Scientist: The target is an adhesin from Neisseriaceae: MNIKILLISALFLSGTAFSAPIDKDTLFYCQFNNGKQVRIEQHGDKIRYRFGKNLARPELAFEQPANQVFRNYLTPLLDDNQRREIIEIYLRNGSASYVATVTSTIGKPEYTLSAENADTKHIMTCKERGAFVNLRMALDLMPVLLDTY

The starting binder is a nanobody, numbered sequentially: EVQLVESGGGLVQPGGSLRLSCAASGVTSDNYAMGWFRQAPGKGREFVATHLRIYNIGRTNYADSVKGRFTISRDNAGNSVYLQMNSLRAEDTAVYYCLFGKYGVSRDATKYDYWGQGTQVTVSS

Computed backbone of the complex, before any changes:
């Protein structure tokens, strides 16, 4: 009667904590060395941010309208005449801003998340393994910062 | 409607310093650009510096010709920007215009809707 149900209960609780997949709505996801994770995703016309060890019970979560999320695109010229590509998005929660950044040069991109206010900046570098970034997919929803060199 | 009041221009010898100020009123957002373009006689408007406010964050950009000599900053409490101009040269002589943009920064003057009246900076012996 209650045959297969017993196996599911323990595994079900463990597995669902990290079942939020990387999918078509994911803009930025990574893990950090301290075991915490971040996921920034499109949710209709809003951008959702979640951070913590368990994204089902995040330490910090908020949403904001996508048309209030600013994005930045920079292509600074390096000393060896190569261009670096930098894509950022800026999210707000109260007096703090959260900036997700992709920095690309020849080779592997670097992904960072910063928490900033007027006085402080705290930067966390993503682990490369399992990171996923597609900030370009939200171009139609986010205001562009016109920062040209 | 945004209004801009500039001050701080004047006459200075080469190697001297000036500090320009621009106060904005009518600002209803904490995401905006302010900055400075300049216009020398017989020339077009030239980008000098911008400060982009994004919530409580600031980002600055400078023309190559002024990097290391000029510093743009924002009043943390208000909607004022300052241009500290050091090691001034004769080629810095121009009318300096404060600007305000509702979104983003650009080195293209046509991207800005609000401009001050200008303040004269003259660098001469």

All structures and outcomes here are computed, not measured.

Is predicted binding lower or higher after p.Asn56Ile in the binder?

Colleague: Lower, so the starting design remains the parent. Asn56, in CDR2, hydrogen-bonds to the backbone of target Ser95. Isoleucine's side chain cannot do that, which may matter, but this design has no reliable pose to inspect.

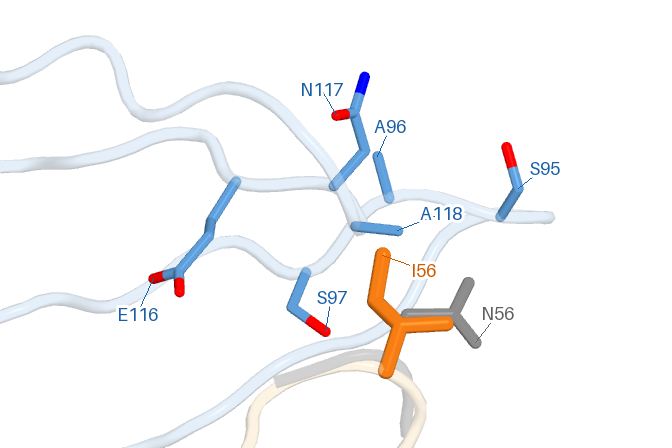
The p.Asn56Ile site, with the old side chain gray, the new orange, and target residues including Ser95, Ser97 and Glu116 blue. Here and below, any dashes link polar atoms that lie close in one sampled model; a bond that most other predictions lack is treated as absent in the text.

Scientist: Is the p.Ile54Trp/p.Tyr55Asp design predicted to bind more strongly?

Colleague: No, it appears weaker and is dropped. In the parent's CDR2, Ile54 rests against target Tyr90 and Leu145. Tyr55 contacts target Phe70, Tyr90 and Arg92, and hydrogen-bonds to Gln64 and the Gln68 backbone. Extra bulk or a charge could disrupt this largely hydrophobic patch, though the new pose is uncertain.

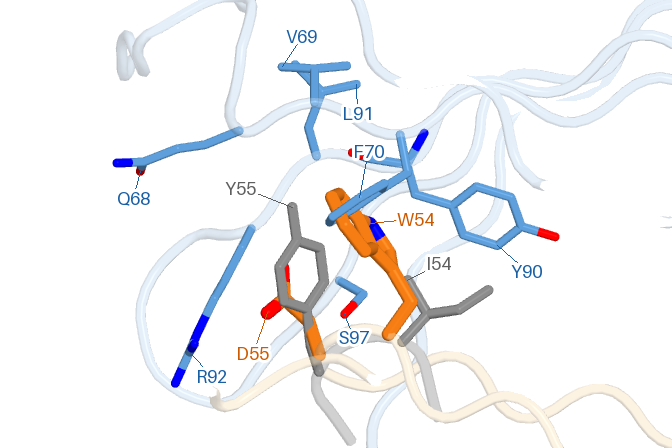
The p.Ile54Trp/p.Tyr55Asp design laid onto the parent's pose, near target Phe70, Tyr90 and Arg92.

Scientist: Would p.Asn31Val hurt the binder's grip?

Colleague: No, it is predicted to improve it, and Val31 is carried forward. This CDR1 position touches target Phe70 before and after. A nonpolar side chain plausibly suits that ring better than an amide.

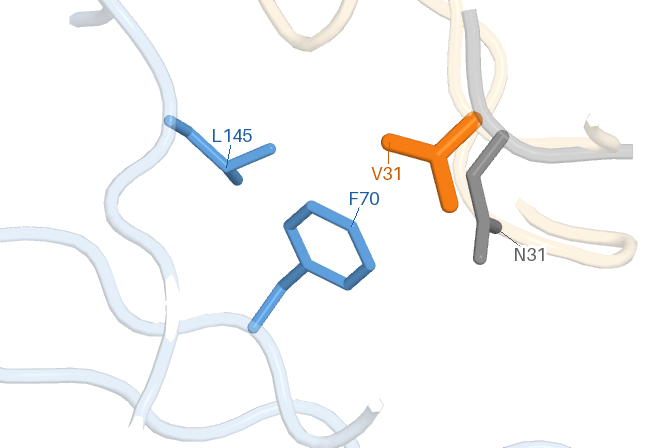
The p.Asn31Val site with target Phe70 and Leu145.

Scientist: Tell me whether p.Tyr55Trp leaves binding better or worse than the parent's.

Colleague: Better in the prediction, making this the new parent. Tyr55's hydrogen bonds to the target backbone at Gln68 and Tyr90 disappear, but Trp55 keeps the packing against target Phe70, Tyr90, Leu91 and Arg92 and also reaches Ser97. The broader ring seems to outweigh the lost bonds.

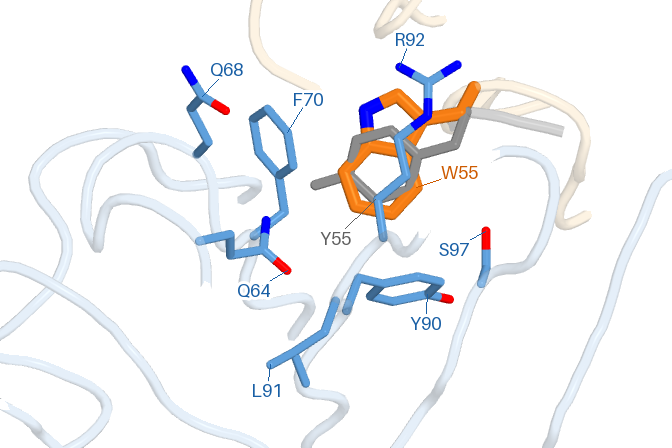
The p.Tyr55Trp site with target Phe70, Tyr90, Leu91, Arg92 and Ser97.

Scientist: Can you tell me whether p.Asn56Ile damages this parent's interface?

Colleague: No, predicted binding likely holds, and the parent stays. Asn56 now only grazes target Ser95, Asn117 and Ala118, while Ile56 settles against target Glu116 and Ala118. Unlike in the starting design, there is no hydrogen bond to lose, which may explain the difference.

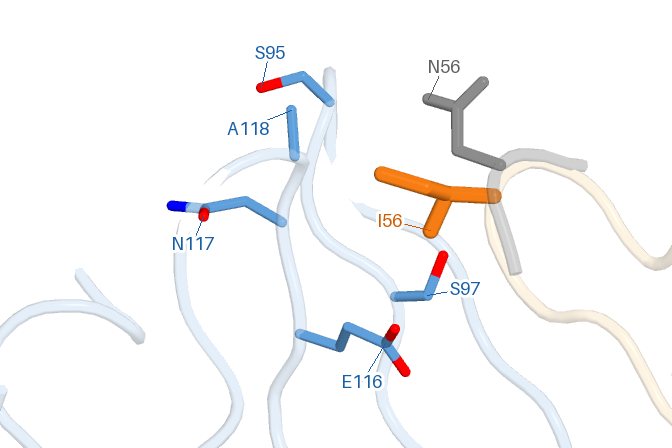
The p.Asn56Ile site with target Glu116, Asn117 and Ala118.

Scientist: Is modelled binding lower or higher after p.Tyr103Leu?

Colleague: Neither; it is essentially the same, so Tyr103 stays. This CDR3 tyrosine only brushes target Leu145 and Leu146. Leu103 makes a backbone-to-backbone hydrogen bond with target Leu146, without evident benefit.

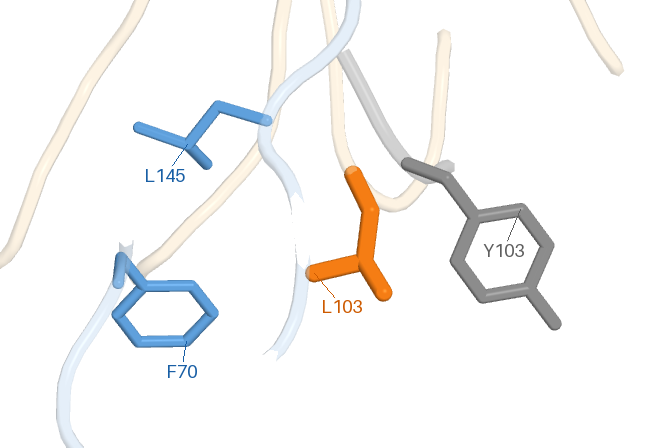
The p.Tyr103Leu site with target Phe70 and Leu145.

Scientist: Is p.Asn56Asp/p.Tyr103Trp predicted to bind more strongly?

Colleague: No, it appears comparable and is not kept. Asp56 turns glancing contacts into packing against target Asn117 and Ala118, with a backbone hydrogen bond to the latter. Trp103, like tyrosine, only skims the target. Binder Val105 gains backbone bonds to target Leu145 and Asp147. The contacts don't explain why these additions bring no gain.

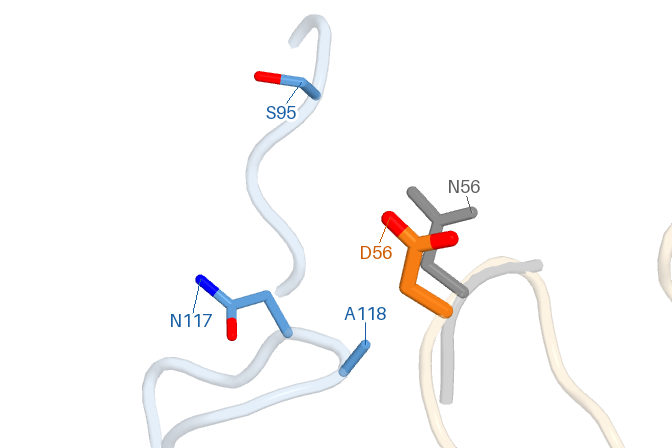
The p.Asn56Asp site with target Ser95, Asn117 and Ala118.

Scientist: Would p.Leu52Pro hurt the grip?

Colleague: Yes, it is expected to weaken binding greatly, so the parent stands. Leu52 has no consistent target contact, yet the proline design cannot be placed with confidence. Proline restricts the backbone and removes an amide hydrogen, so it may distort CDR2.

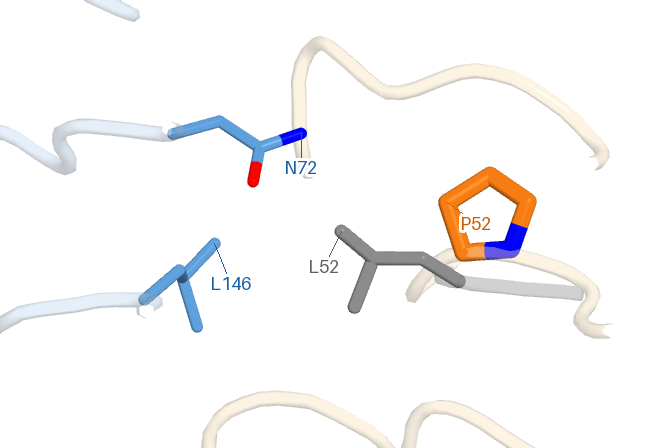
The p.Leu52Pro design laid onto the parent's pose, with target Asn72 and Leu146.

Scientist: Does p.Leu52Met/p.Gly104Pro leave binding better or worse?

Colleague: Better, as modelled, and both mutations are kept. Met52 reaches target Leu145. In CDR3, Gly104 hardly meets target Leu146, whereas Pro104 lies against it and Asp147. Binder Val105 gains a backbone bond to target Leu145 and packing with Leu146, although binder Arg107 loses target Tyr149. Proline may steady this loop, but neither mutation can be credited alone.

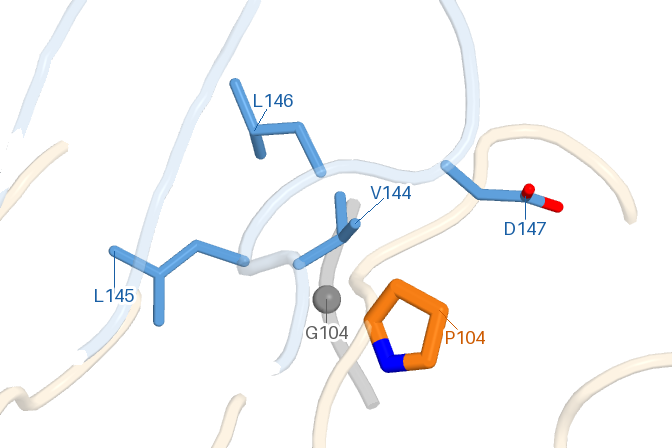
The p.Gly104Pro site with target Val144 through Asp147.

Scientist: Can you tell me whether p.Thr50Ile/p.Asn56Ile/p.Ile57Val/p.Gly101Val damages the interface?

Colleague: No, it likely benefits predicted binding, and this becomes the parent. Position 56 gives up hydrogen bonds to target Ser95, Ser97 and Glu116, and packs along Glu116, Asn117 and Ala118. Val57 keeps target Tyr90 and exchanges Ser97 and Glu116 for Val99. Binder Arg59 switches its salt bridge from target Glu116 to Glu88, and binder Ile54 gains target Phe70. Positions 50 and 101 make no lasting target contact before or after. CDR2 may seat better overall, but the individual contributions are unresolved.

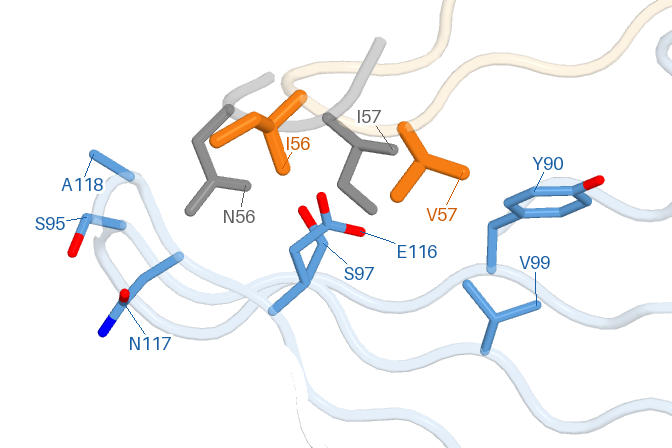
The p.Asn56Ile/p.Ile57Val sites with target Tyr90, Val99, Glu116 and Ala118.

Scientist: Is predicted binding lower or higher after p.Arg59Tyr/p.Tyr103Val/p.Val105Asp/p.Ser106Arg?

Colleague: Much lower, so the parent stays. Tyrosine cannot replace Arg59's salt bridge to target Glu88. Valine shrinks the side chain facing target Leu145, aspartate puts charge where Val105 meets target Leu146, and arginine enlarges the lightly engaged Ser106. Any could contribute, and no dependable pose emerges.

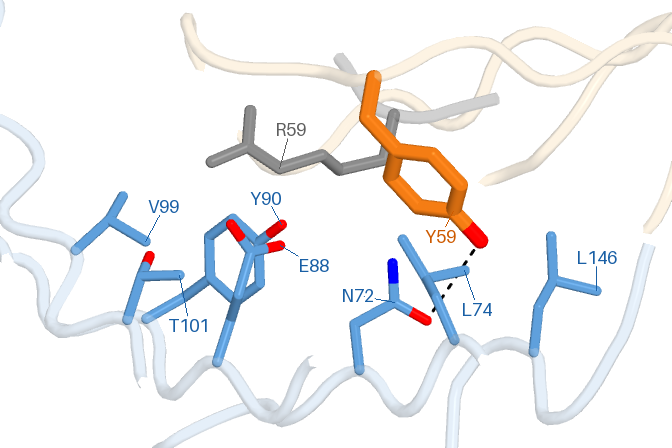
The p.Arg59Tyr site with target Glu88 and Tyr90.

Scientist: Is p.Ser106Arg alone predicted to bind more strongly?

Colleague: No, it appears far weaker and is discarded. Ser106 lightly touches target Asp147 and Tyr149. With arginine the binder shifts, and this position grazes target Pro143 and Val144 instead. Despite new packing elsewhere, binder Val105 loses its backbone bond to target Leu145 and its contact with Leu146. The long, charged side chain probably disturbs CDR3's alignment, and could account for the previous design's loss too.

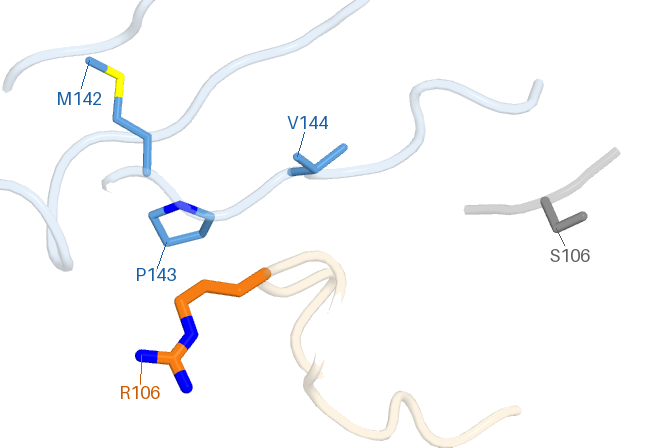
The p.Ser106Arg site, with the parent laid onto the new pose, near target Met142, Pro143 and Val144.

Scientist: Would p.Trp55Tyr/p.Tyr103Met/p.Val105Ile/p.Arg107Phe hurt the grip?

Colleague: Yes, computed binding weakens sharply, and none is kept. Tyr55 regains hydrogen bonds to target Gln64 and Gln68 but lacks tryptophan's contact with target Tyr90. The pose moves and CDR3 loosens: Met103 loses target Leu145, Ile105 loses the backbone bonds to target Leu145 and Asp147, and Phe107 loses target Leu146. Framework Asp64 also loses its salt bridge to target Arg83. The earlier preference for Trp55 suggests that reverting it contributes.

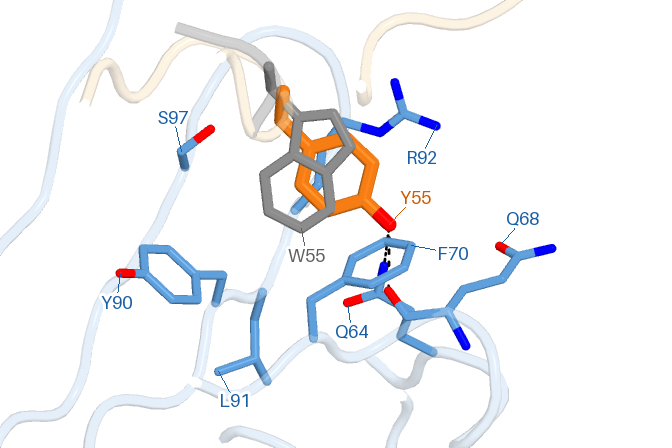
The p.Trp55Tyr site with target Gln64, Gln68, Phe70 and Tyr90.

Scientist: Tell me whether p.Arg59Pro leaves binding better or worse.

Colleague: Far worse in the prediction, so Arg59 remains. Arginine lies against target Glu88 and Tyr90 and pairs with the glutamate's charge, while proline scarcely reaches either. Losing both packing and salt bridge is a likely cause, perhaps with backbone strain.

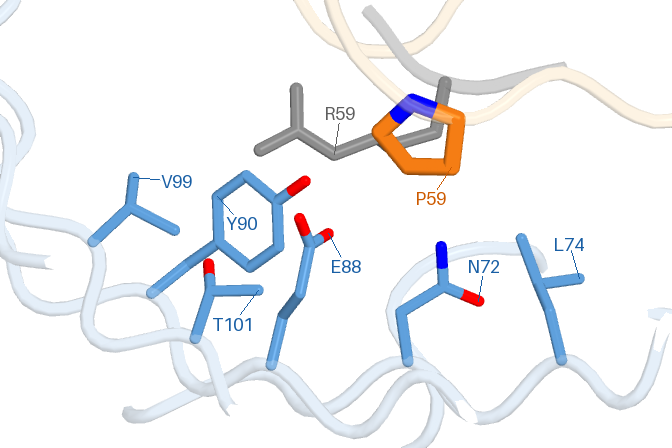
The p.Arg59Pro site with target Asn72, Glu88 and Tyr90.

Scientist: Can you tell me whether p.Ile54Thr damages the interface?

Colleague: Yes, predicted binding likely suffers badly, and the parent is retained. Ile54 spans target Phe70, Tyr90 and Leu145, whereas threonine keeps only Phe70. A smaller, polar side chain seems unable to fill this hydrophobic junction.

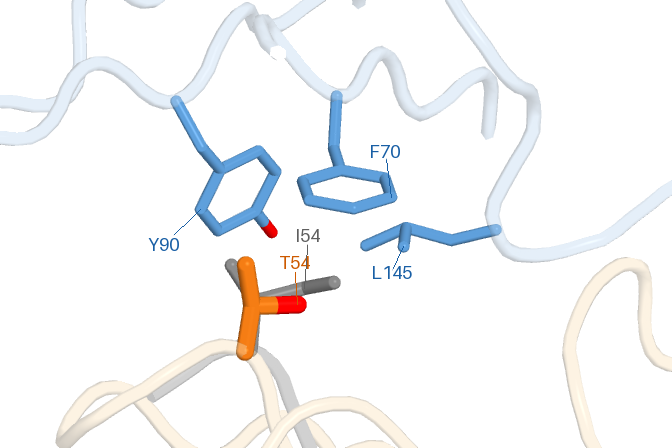
The p.Ile54Thr site with target Phe70, Tyr90 and Leu145.

Scientist: Which design is best overall?

Colleague: The one carrying p.Asn31Val/p.Thr50Ile/p.Leu52Met/p.Tyr55Trp/p.Asn56Ile/p.Ile57Val/p.Gly101Val/p.Gly104Pro, predicted to bind far better than the start: EVQLVESGGGLVQPGGSLRLSCAASGVTSDVYAMGWFRQAPGKGREFVAIHMRIWIVGRTNYADSVKGRFTISRDNAGNSVYLQMNSLRAEDTAVYYCLFVKYPVSRDATKYDYWGQGTQVTVSS

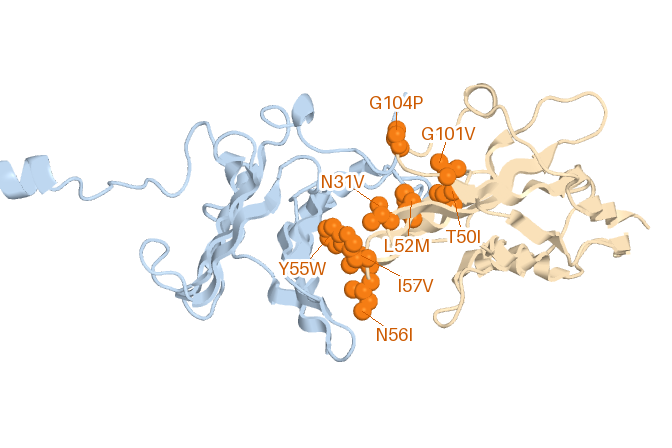
The final complex, with the target pale blue, the binder pale orange, and side chains that differ from the start as orange spheres.

Scientist: What does this target want from a binder?

Colleague: The predictions favor hydrophobic cover over target Phe70 and Tyr90, supplied by binder Val31, Ile54, the broad ring of Trp55, and Val57. They also favor binder Arg59 opposite target Glu88. Further salt bridges join binder Asp30, Asp64 and Lys67 to target Arg92, Arg83 and Asp79, respectively, though none is tested by mutation. Binder position 56 depends on its surroundings.

In CDR3, the favored arrangement has Pro104, a small residue at 106, and Val105 pairing its backbone with target Leu145 and Asp147. The predictions argue against proline at binder positions 52 or 59, a small polar residue at 54, and arginine at 106, even where the residue being replaced hardly contacts the target.